Interviewer: Our nanobody covers a patch of strands and loops, rich in aromatic and acidic side chains, on a cyclophilin-like domain-containing protein from Bacillota.

The target sequence is: MKIRVTNNDLTIDYELNDSSAAKDLFSQLPITTEIKNYSDDEKIFYPKELDTSSTPSANAQAGDLGYFAPWGDVVLYYKDFGSYPGLYVLGKVINGKDNIEKLSGQVTISKLD

The starting binder is: QVKLQQSGGGLVQPGGSLRLSCAASESVFSLSVAGWYRQAPGNQRELVATINVAGYTDYADSVKGRFTISRDNAKNTVYLQMNNLEPGDTAVYYCNLEYYDRRAPPEDYWGQGTQVTVSS

Backbone model:
Amino acid sequence: MKIRVTNNDLTIDYELNDSSAAKDLFSQLPITTEIKNYSDDEKIFYPKELDTSSTPSANAQAGDLGYFAPWGDVVLYYKDFGSYPGLYVLGKVINGKDNIEKLSGQVTISKLD
Amino acid sequence: QVKLQQSGGGLVQPGGSLRLSCAASESVFSLSVAGWYRQAPGNQRELVATINVAGYTDYADSVKGRFTISRDNAKNTVYLQMNNLEPGDTAVYYCNLEYYDRRAPPEDYWGQGTQVTVSS
Repeated sequence: MKIRVTNNDLTIDYELNDSSAAKDLFSQLPITTEIKNYSDDEKIFYPKELDTSSTPSANAQAGDLGYFAPWGDVVLYYKDFGSYPGLYVLGKVINGKDNIEKLSGQVTISKLD
Repeated sequence: QVKLQQSGGGLVQPGGSLRLSCAASESVFSLSVAGWYRQAPGNQRELVATINVAGYTDYADSVKGRFTISRDNAKNTVYLQMNNLEPGDTAVYYCNLEYYDRRAPPEDYWGQGTQVTVSS
């Protein structure tokens, strides 16, 4: 499962893992939403609820796509973070890693192929 | 100091309804998972319902379809609407906030408890 995040200026592509939460995210696409910042290491957006029942815990590194179940946000990491209770991993960046930190405004998240 | 103030319990007949409220004294509420737990005499405290920051809920099987958890972030308040109450719902009900900031270990805050008694 591959996805694209774009604001029509910058593009980032991710490969999702085969987890329950990654499948739920994929099933909700396309999503149009505002990308938000959290701290100096994360870009975030809020999907509809993801089922984490078979989803691996994260050890988040720059380029990882995460999900924080307590807040319900998907996280685009552009710096290393690590592990935290309730943080899951959904996938990894395959193109556009350097665009993550620059990403802002309204984005579209869509299926690739 | 985070303080949780509960209200709403009492005595009700079987089939009746009650609404519990729990208000936080500080703004940590908006980053917390809120929940309701209950403890009957001689039993361990058990989970009743949770609601995360995005509003996603989870319920114990024993209360599904009868109880509804909700939150109002502007008022820092979590609610438990309890319908079709049964004698087995008799317990002290506690609200809980599990606070997250993603930079420190999660912290739990507990309300003082509210008695709910279901009796004919």

Designer: All structures and binding effects here are computed, and only experiments could confirm them. Numbering runs sequentially along each chain, with no antibody scheme.

Interviewer: What is the net effect of arginine in place of Ala54 and tyrosine in place of Pro106 in the binder?

Designer: Ala54, in CDR2, grazes target Trp71 and Gly72; Pro106, in CDR3, rests on target Tyr84 and Pro85. Predicted binding is about unchanged, so the start remains the running best. Arginine reaches target Tyr46 and Pro47, but contacts lost elsewhere may offset that.

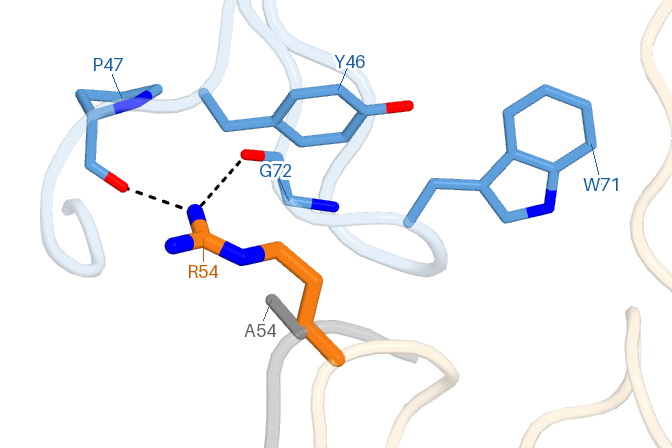
Arginine in place of Ala54 near Tyr46, Pro47 and Trp71, with the old side chain gray, the new orange and target residues blue. The close-ups each come from a single predicted structure, whose polar contacts are dashed; the discussion ignores those that don't recur across predictions.

Interviewer: Will phenylalanine in place of both Leu31 and Tyr56, with isoleucine in place of Tyr100, strengthen binding?

Designer: Leu31, in CDR1, touches target Trp71; Tyr56 hydrogen-bonds to the target backbone at Pro47 and Glu49; Tyr100 lies against target Phe68, Pro70, Trp71 and Tyr84. Binding is predicted to weaken, so the edits are dropped. Positions 31 and 56 lose hydrogen bonds, though no single edit can be blamed.

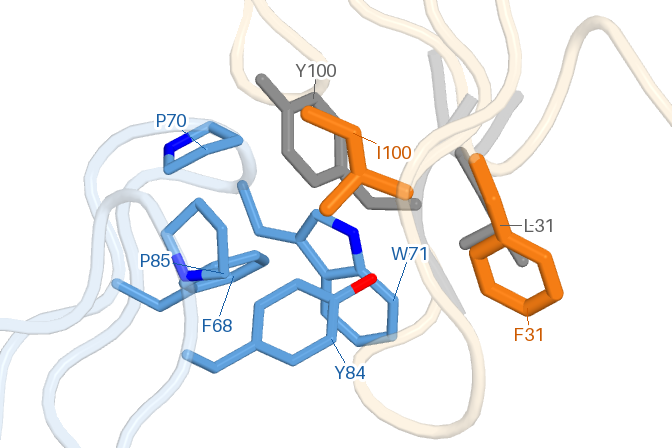
Isoleucine in place of Tyr100 and phenylalanine in place of Leu31, near target Phe68, Trp71 and Tyr84.

Interviewer: How do leucine in place of Ala54 and alanine in place of Pro106 affect recognition?

Designer: Ala54 skims target Trp71, and Pro106 meets target Tyr84 and Pro85. Modelled recognition suffers greatly. Leucine adds packing against target Tyr46, but alanine gives up the proline's packing, which may be the greater cost.

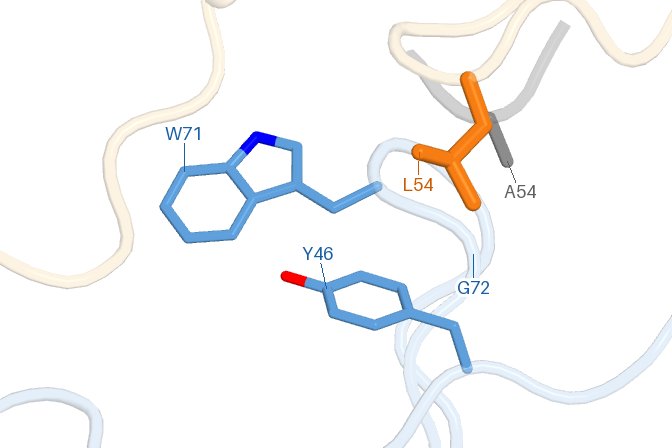
Leucine in place of Ala54, near target Tyr46, Trp71 and Gly72.

Interviewer: With lysine in place of Arg102 and glycine in place of Ala104, do we lose affinity?

Designer: Arg102 sits among target aromatic rings, forming salt bridges to target Glu42 and Asp73; Ala104's backbone bonds to target Tyr84. We gain predicted affinity, and this becomes the running best. Lysine keeps both bridges, glycine keeps the bond, and binder Tyr100 trades packing on target Trp71 for a backbone hydrogen bond. Smaller side chains may let CDR3 settle better.

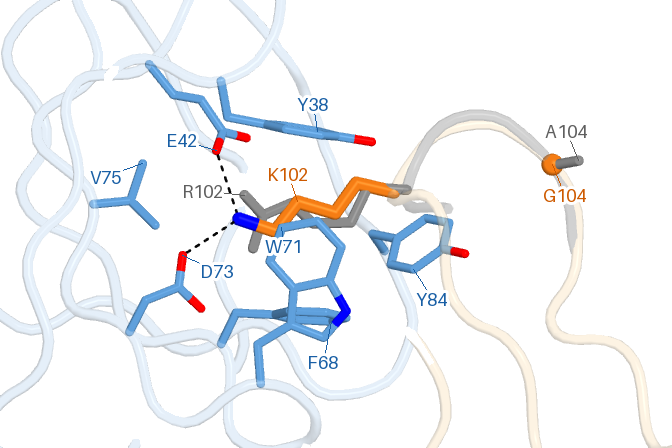
Lysine in place of Arg102 and glycine in place of Ala104, near target Glu42, Asp73 and Tyr84.

Interviewer: Do isoleucine in place of Val33 and asparagine in place of Ala54 make the binder less effective?

Designer: Val33 touches target Pro70, and Ala54 now shares a backbone hydrogen bond with target Trp71. Yes, it is predicted to be less effective. Those contacts persist, and asparagine adds target Tyr46 and Pro47, so the contacts don't explain the loss.

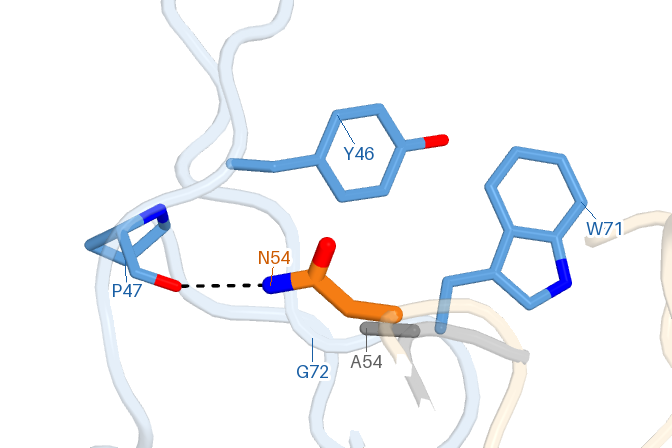
Asparagine in place of Ala54, near target Tyr46, Pro47 and Trp71.

Interviewer: What is the net effect of lysine in place of Glu98 and arginine in place of Lys102?

Designer: Glu98 has no lasting target contact; Lys102 pairs with target Glu42 and Asp73. The prediction is a net loss. Lys98 makes no steady contact and arginine keeps the bridges, but binder Ala54 and Tyr100 lose their backbone bonds to target Trp71, perhaps because the loops shift.

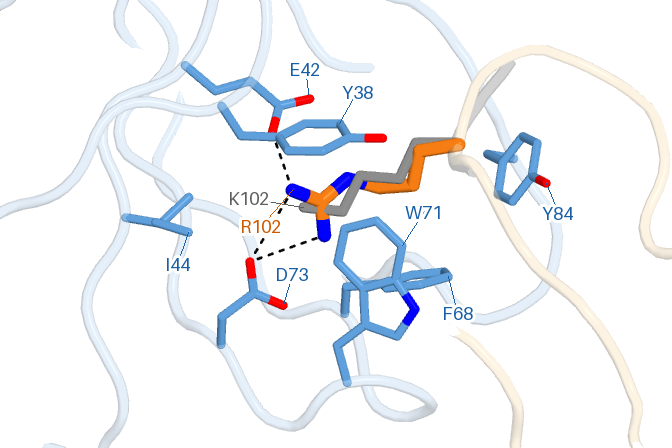
Arginine in place of Lys102, near target Glu42, Trp71 and Asp73.

Interviewer: Will lysine in place of Tyr100 and threonine in place of Pro105 let the binder engage more strongly?

Designer: Tyr100 covers target Phe68, Pro70 and Tyr84, while Pro105 only brushes that tyrosine. No, predicted binding is far weaker, and no reliable pose emerges. Putting a charge against that hydrophobic patch is a plausible cause.

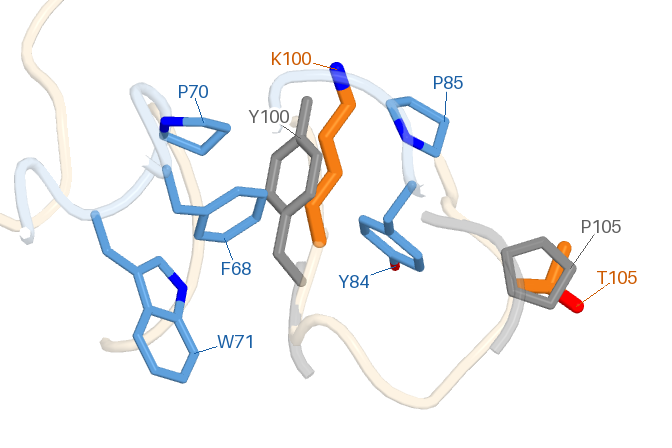
Lysine in place of Tyr100 and threonine in place of Pro105, near target Phe68, Pro70 and Tyr84.

Interviewer: Help me understand alanine in place of Leu31, glutamate in place of Tyr56 and isoleucine in place of Arg103.

Designer: Leu31 touches target Trp71, Tyr56 lies along target Lys48 and Glu49, and Arg103 bonds to target Ser39 and Asp41. Computed recognition suffers. Alanine still reaches the tryptophan, but isoleucine loses the arginine's bonds, and glutamate sits near target Glu49, where like charges probably repel.

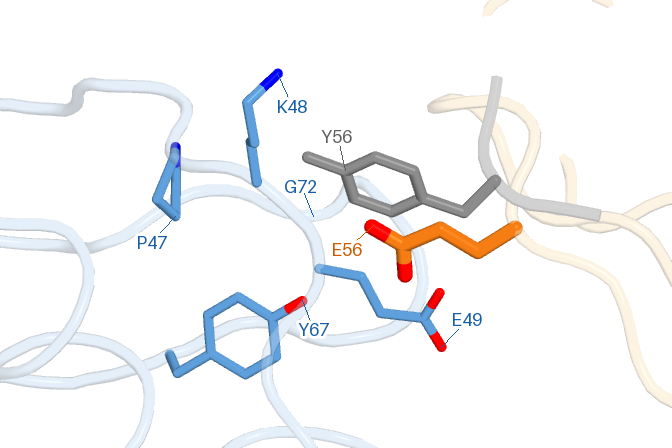
Glutamate in place of Tyr56, near target Lys48 and Glu49.

Interviewer: If we put arginine in place of Lys102 and valine in place of Gly104, do we lose affinity?

Designer: Lys102 bridges the target's acidic pair, and Gly104's backbone bonds to target Tyr84. Yes, predicted affinity falls. Those interactions survive, but binder Ala54 and Tyr100 again lose their backbone bonds to target Trp71. The repetition suggests arginine fits less well, though it never changes alone.

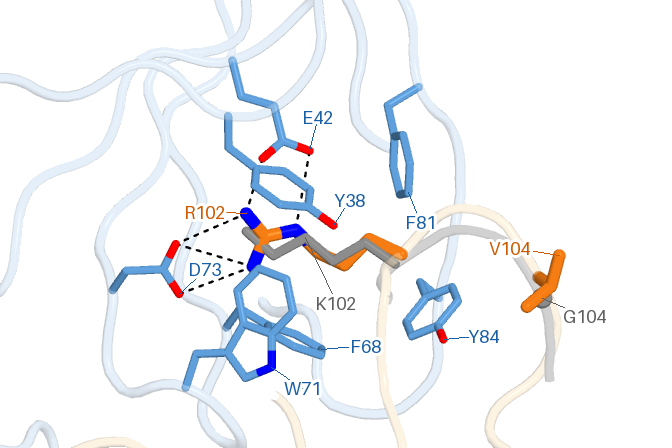
Arginine in place of Lys102 and valine in place of Gly104, near target Glu42, Asp73 and Tyr84.

Interviewer: Do valine in place of Tyr100, arginine in place of Asp101 and isoleucine in place of Lys102 render binding less effective?

Designer: Tyr100 covers the hydrophobic patch, Asp101's backbone bonds to target Tyr38, and Lys102 supplies the salt bridges. Modelled binding is far less effective, with no trustworthy pose. Removing the ring and the lysine's charge together probably strips CDR3 of its anchors.

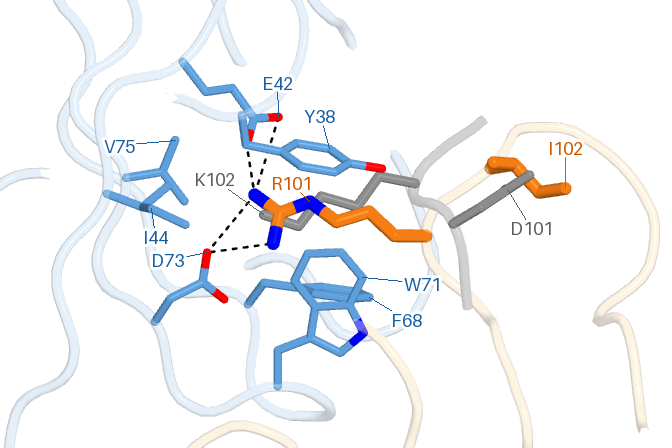
Isoleucine in place of Lys102 and arginine in place of Asp101, near target Tyr38, Glu42 and Asp73.

Interviewer: What is the net result of tyrosine in place of Asn52 and arginine in place of both Tyr100 and Pro106?

Designer: Asn52 bonds to target Ala69's backbone and, like Tyr100, touches target Pro70; Pro106 meets target Pro85. A large loss is predicted, and the binder cannot be placed with confidence. A charge at position 100 is again suspect, though the other edits may contribute.

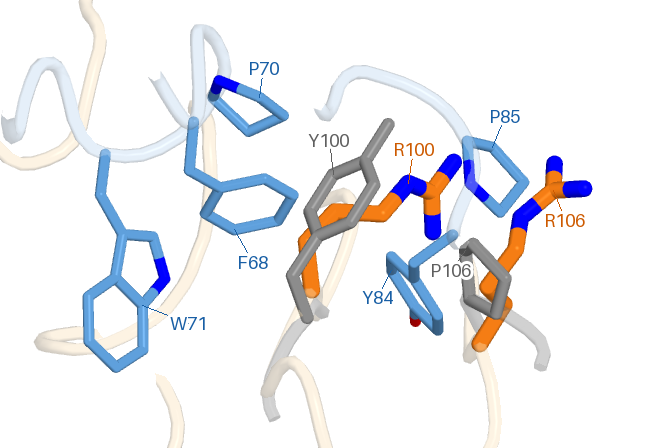
Arginine in place of both Tyr100 and Pro106, near target Phe68, Pro70 and Pro85.

Interviewer: Will serine in place of Ala54 and lysine in place of Arg103 give stronger engagement?

Designer: Ala54's backbone bonds to target Trp71, and Arg103 engages target Ser39 and Asp41. Yes, stronger binding is predicted, making this the running best. Serine's hydroxyl bonds to the backbone of target Trp71, which may explain the gain. Lysine loses the arginine's bonds, so those appear dispensable.

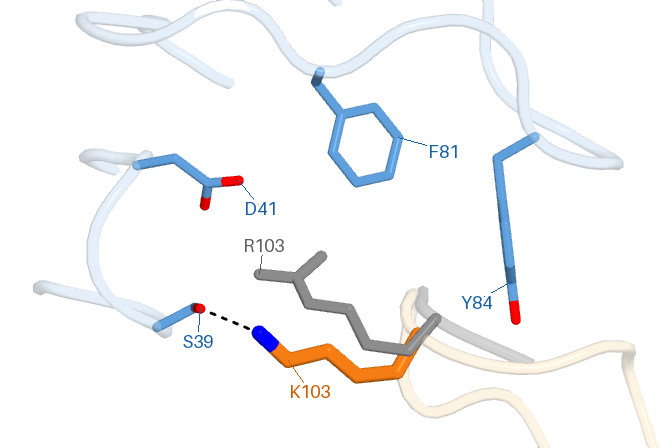
Lysine in place of Arg103, near target Ser39, Asp41 and Tyr84.

Interviewer: What happens to recognition with tryptophan in place of Tyr100, proline in place of Lys102 and leucine in place of Pro106?

Designer: These residues meet the target's hydrophobic patch, acidic pair and Pro85, respectively. Predicted recognition suffers badly. Tryptophan still covers the patch, but leucine hardly reaches the target, and proline cannot form the salt bridges, likely the main loss.

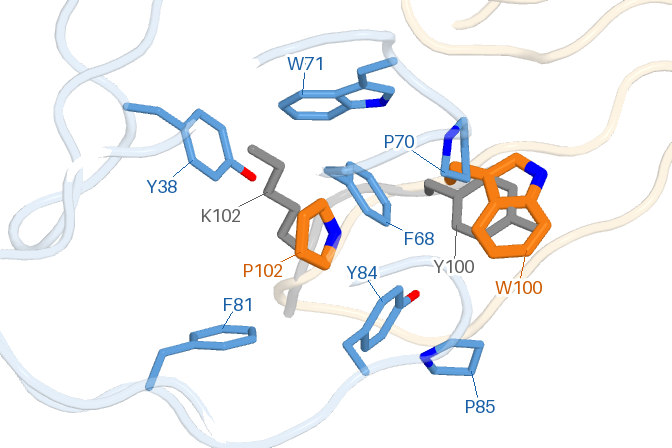
Proline in place of Lys102 and tryptophan in place of Tyr100, near target Tyr38, Phe68 and Trp71.

Interviewer: Do phenylalanine in place of Tyr100 and aspartate in place of Gly104 cost affinity?

Designer: Tyr100 rests on target Phe68, Pro70 and Tyr84, and Gly104's backbone bonds to that same Tyr84. No, computed affinity is roughly kept, and the running best stands. That packing and that bond both persist, suggesting the ring at position 100 matters more than its hydroxyl.

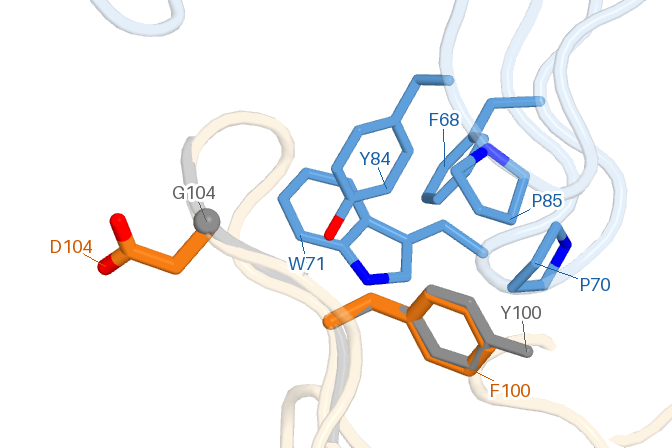
Phenylalanine in place of Tyr100 and aspartate in place of Gly104, near target Phe68, Pro70 and Tyr84.

Interviewer: Is the binder less effective with alanine in place of Val53 and threonine in place of Ser54?

Designer: Val53 shares a backbone bond with target Pro70 and leans on target Trp71, whose backbone Ser54 bonds to. Yes, weaker binding is expected. These contacts all remain, and threonine adds target Tyr46, so the cause is unclear. Binder Tyr100 does lose its backbone bond to target Trp71, hinting at a shift.

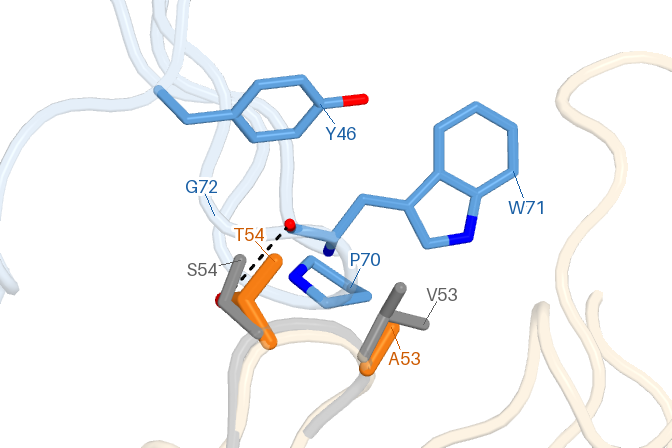
Threonine in place of Ser54 and alanine in place of Val53, near target Tyr46, Pro70 and Trp71.

Interviewer: What is the net effect of phenylalanine in place of Tyr56, lysine in place of Asp58 and alanine in place of Glu107?

Designer: Tyr56 lies along target Lys48 and Glu49 and bonds to the nearby backbone; the other two have no lasting target contact. This step brings a predicted net gain and becomes the running best. Phenylalanine keeps the packing without the hydrogen bonds, and the others remain out of contact. Contacts don't explain the gain, but a less negative binder may suit this acidic surface.

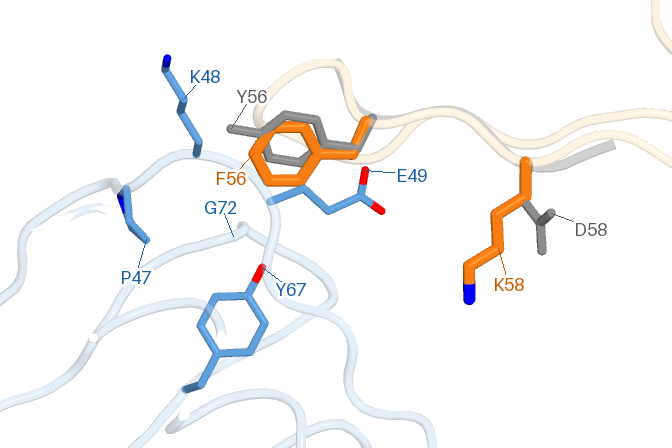
Phenylalanine in place of Tyr56 and lysine in place of Asp58, near target Lys48 and Glu49.

Interviewer: Which design is best overall?

Designer: That one, carrying Ser54, Phe56, Lys58, Lys102, Lys103, Gly104 and Ala107. It is predicted to bind far better than the start, with a confidently modelled interface.

Its sequence is: QVKLQQSGGGLVQPGGSLRLSCAASESVFSLSVAGWYRQAPGNQRELVATINVSGFTKYADSVKGRFTISRDNAKNTVYLQMNNLEPGDTAVYYCNLEYYDKKGPPADYWGQGTQVTVSS

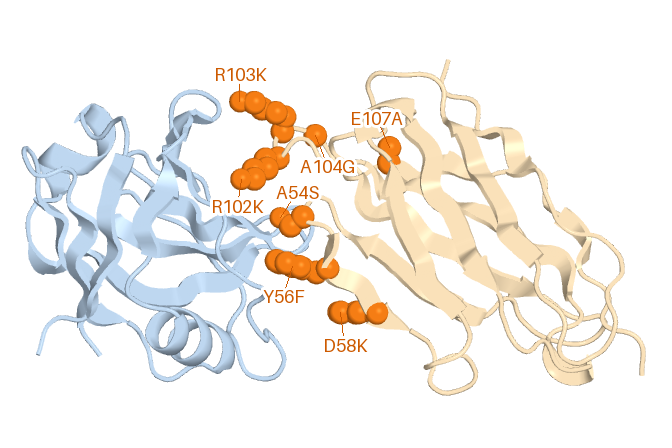
The whole final complex, with the target pale blue, the binder pale orange and side chains that differ from the start as orange spheres.

Interviewer: So what does this target want from a binder?

Designer: The edits come in groups, so individual preferences are inferences. In CDR3, the predictions favor tyrosine or phenylalanine at 100 against target Phe68, Pro70 and Tyr84, and a positive charge at 102, preferably lysine, for target Glu42 and Asp73. Position 104 bonds through its backbone, and proline at 106 suits target Pro85.

Around target Pro70 and Trp71, they favor keeping binder Leu31, Val33, Asn52 and Val53, with a small serine at 54. An aromatic ring at 56 and less negative charge around the interface also fare well. They disfavor charged or aliphatic residues at 100, an uncharged residue at 102, and an acid at 56. Larger side chains at 54 add contacts, yet no design carrying one improves predicted binding.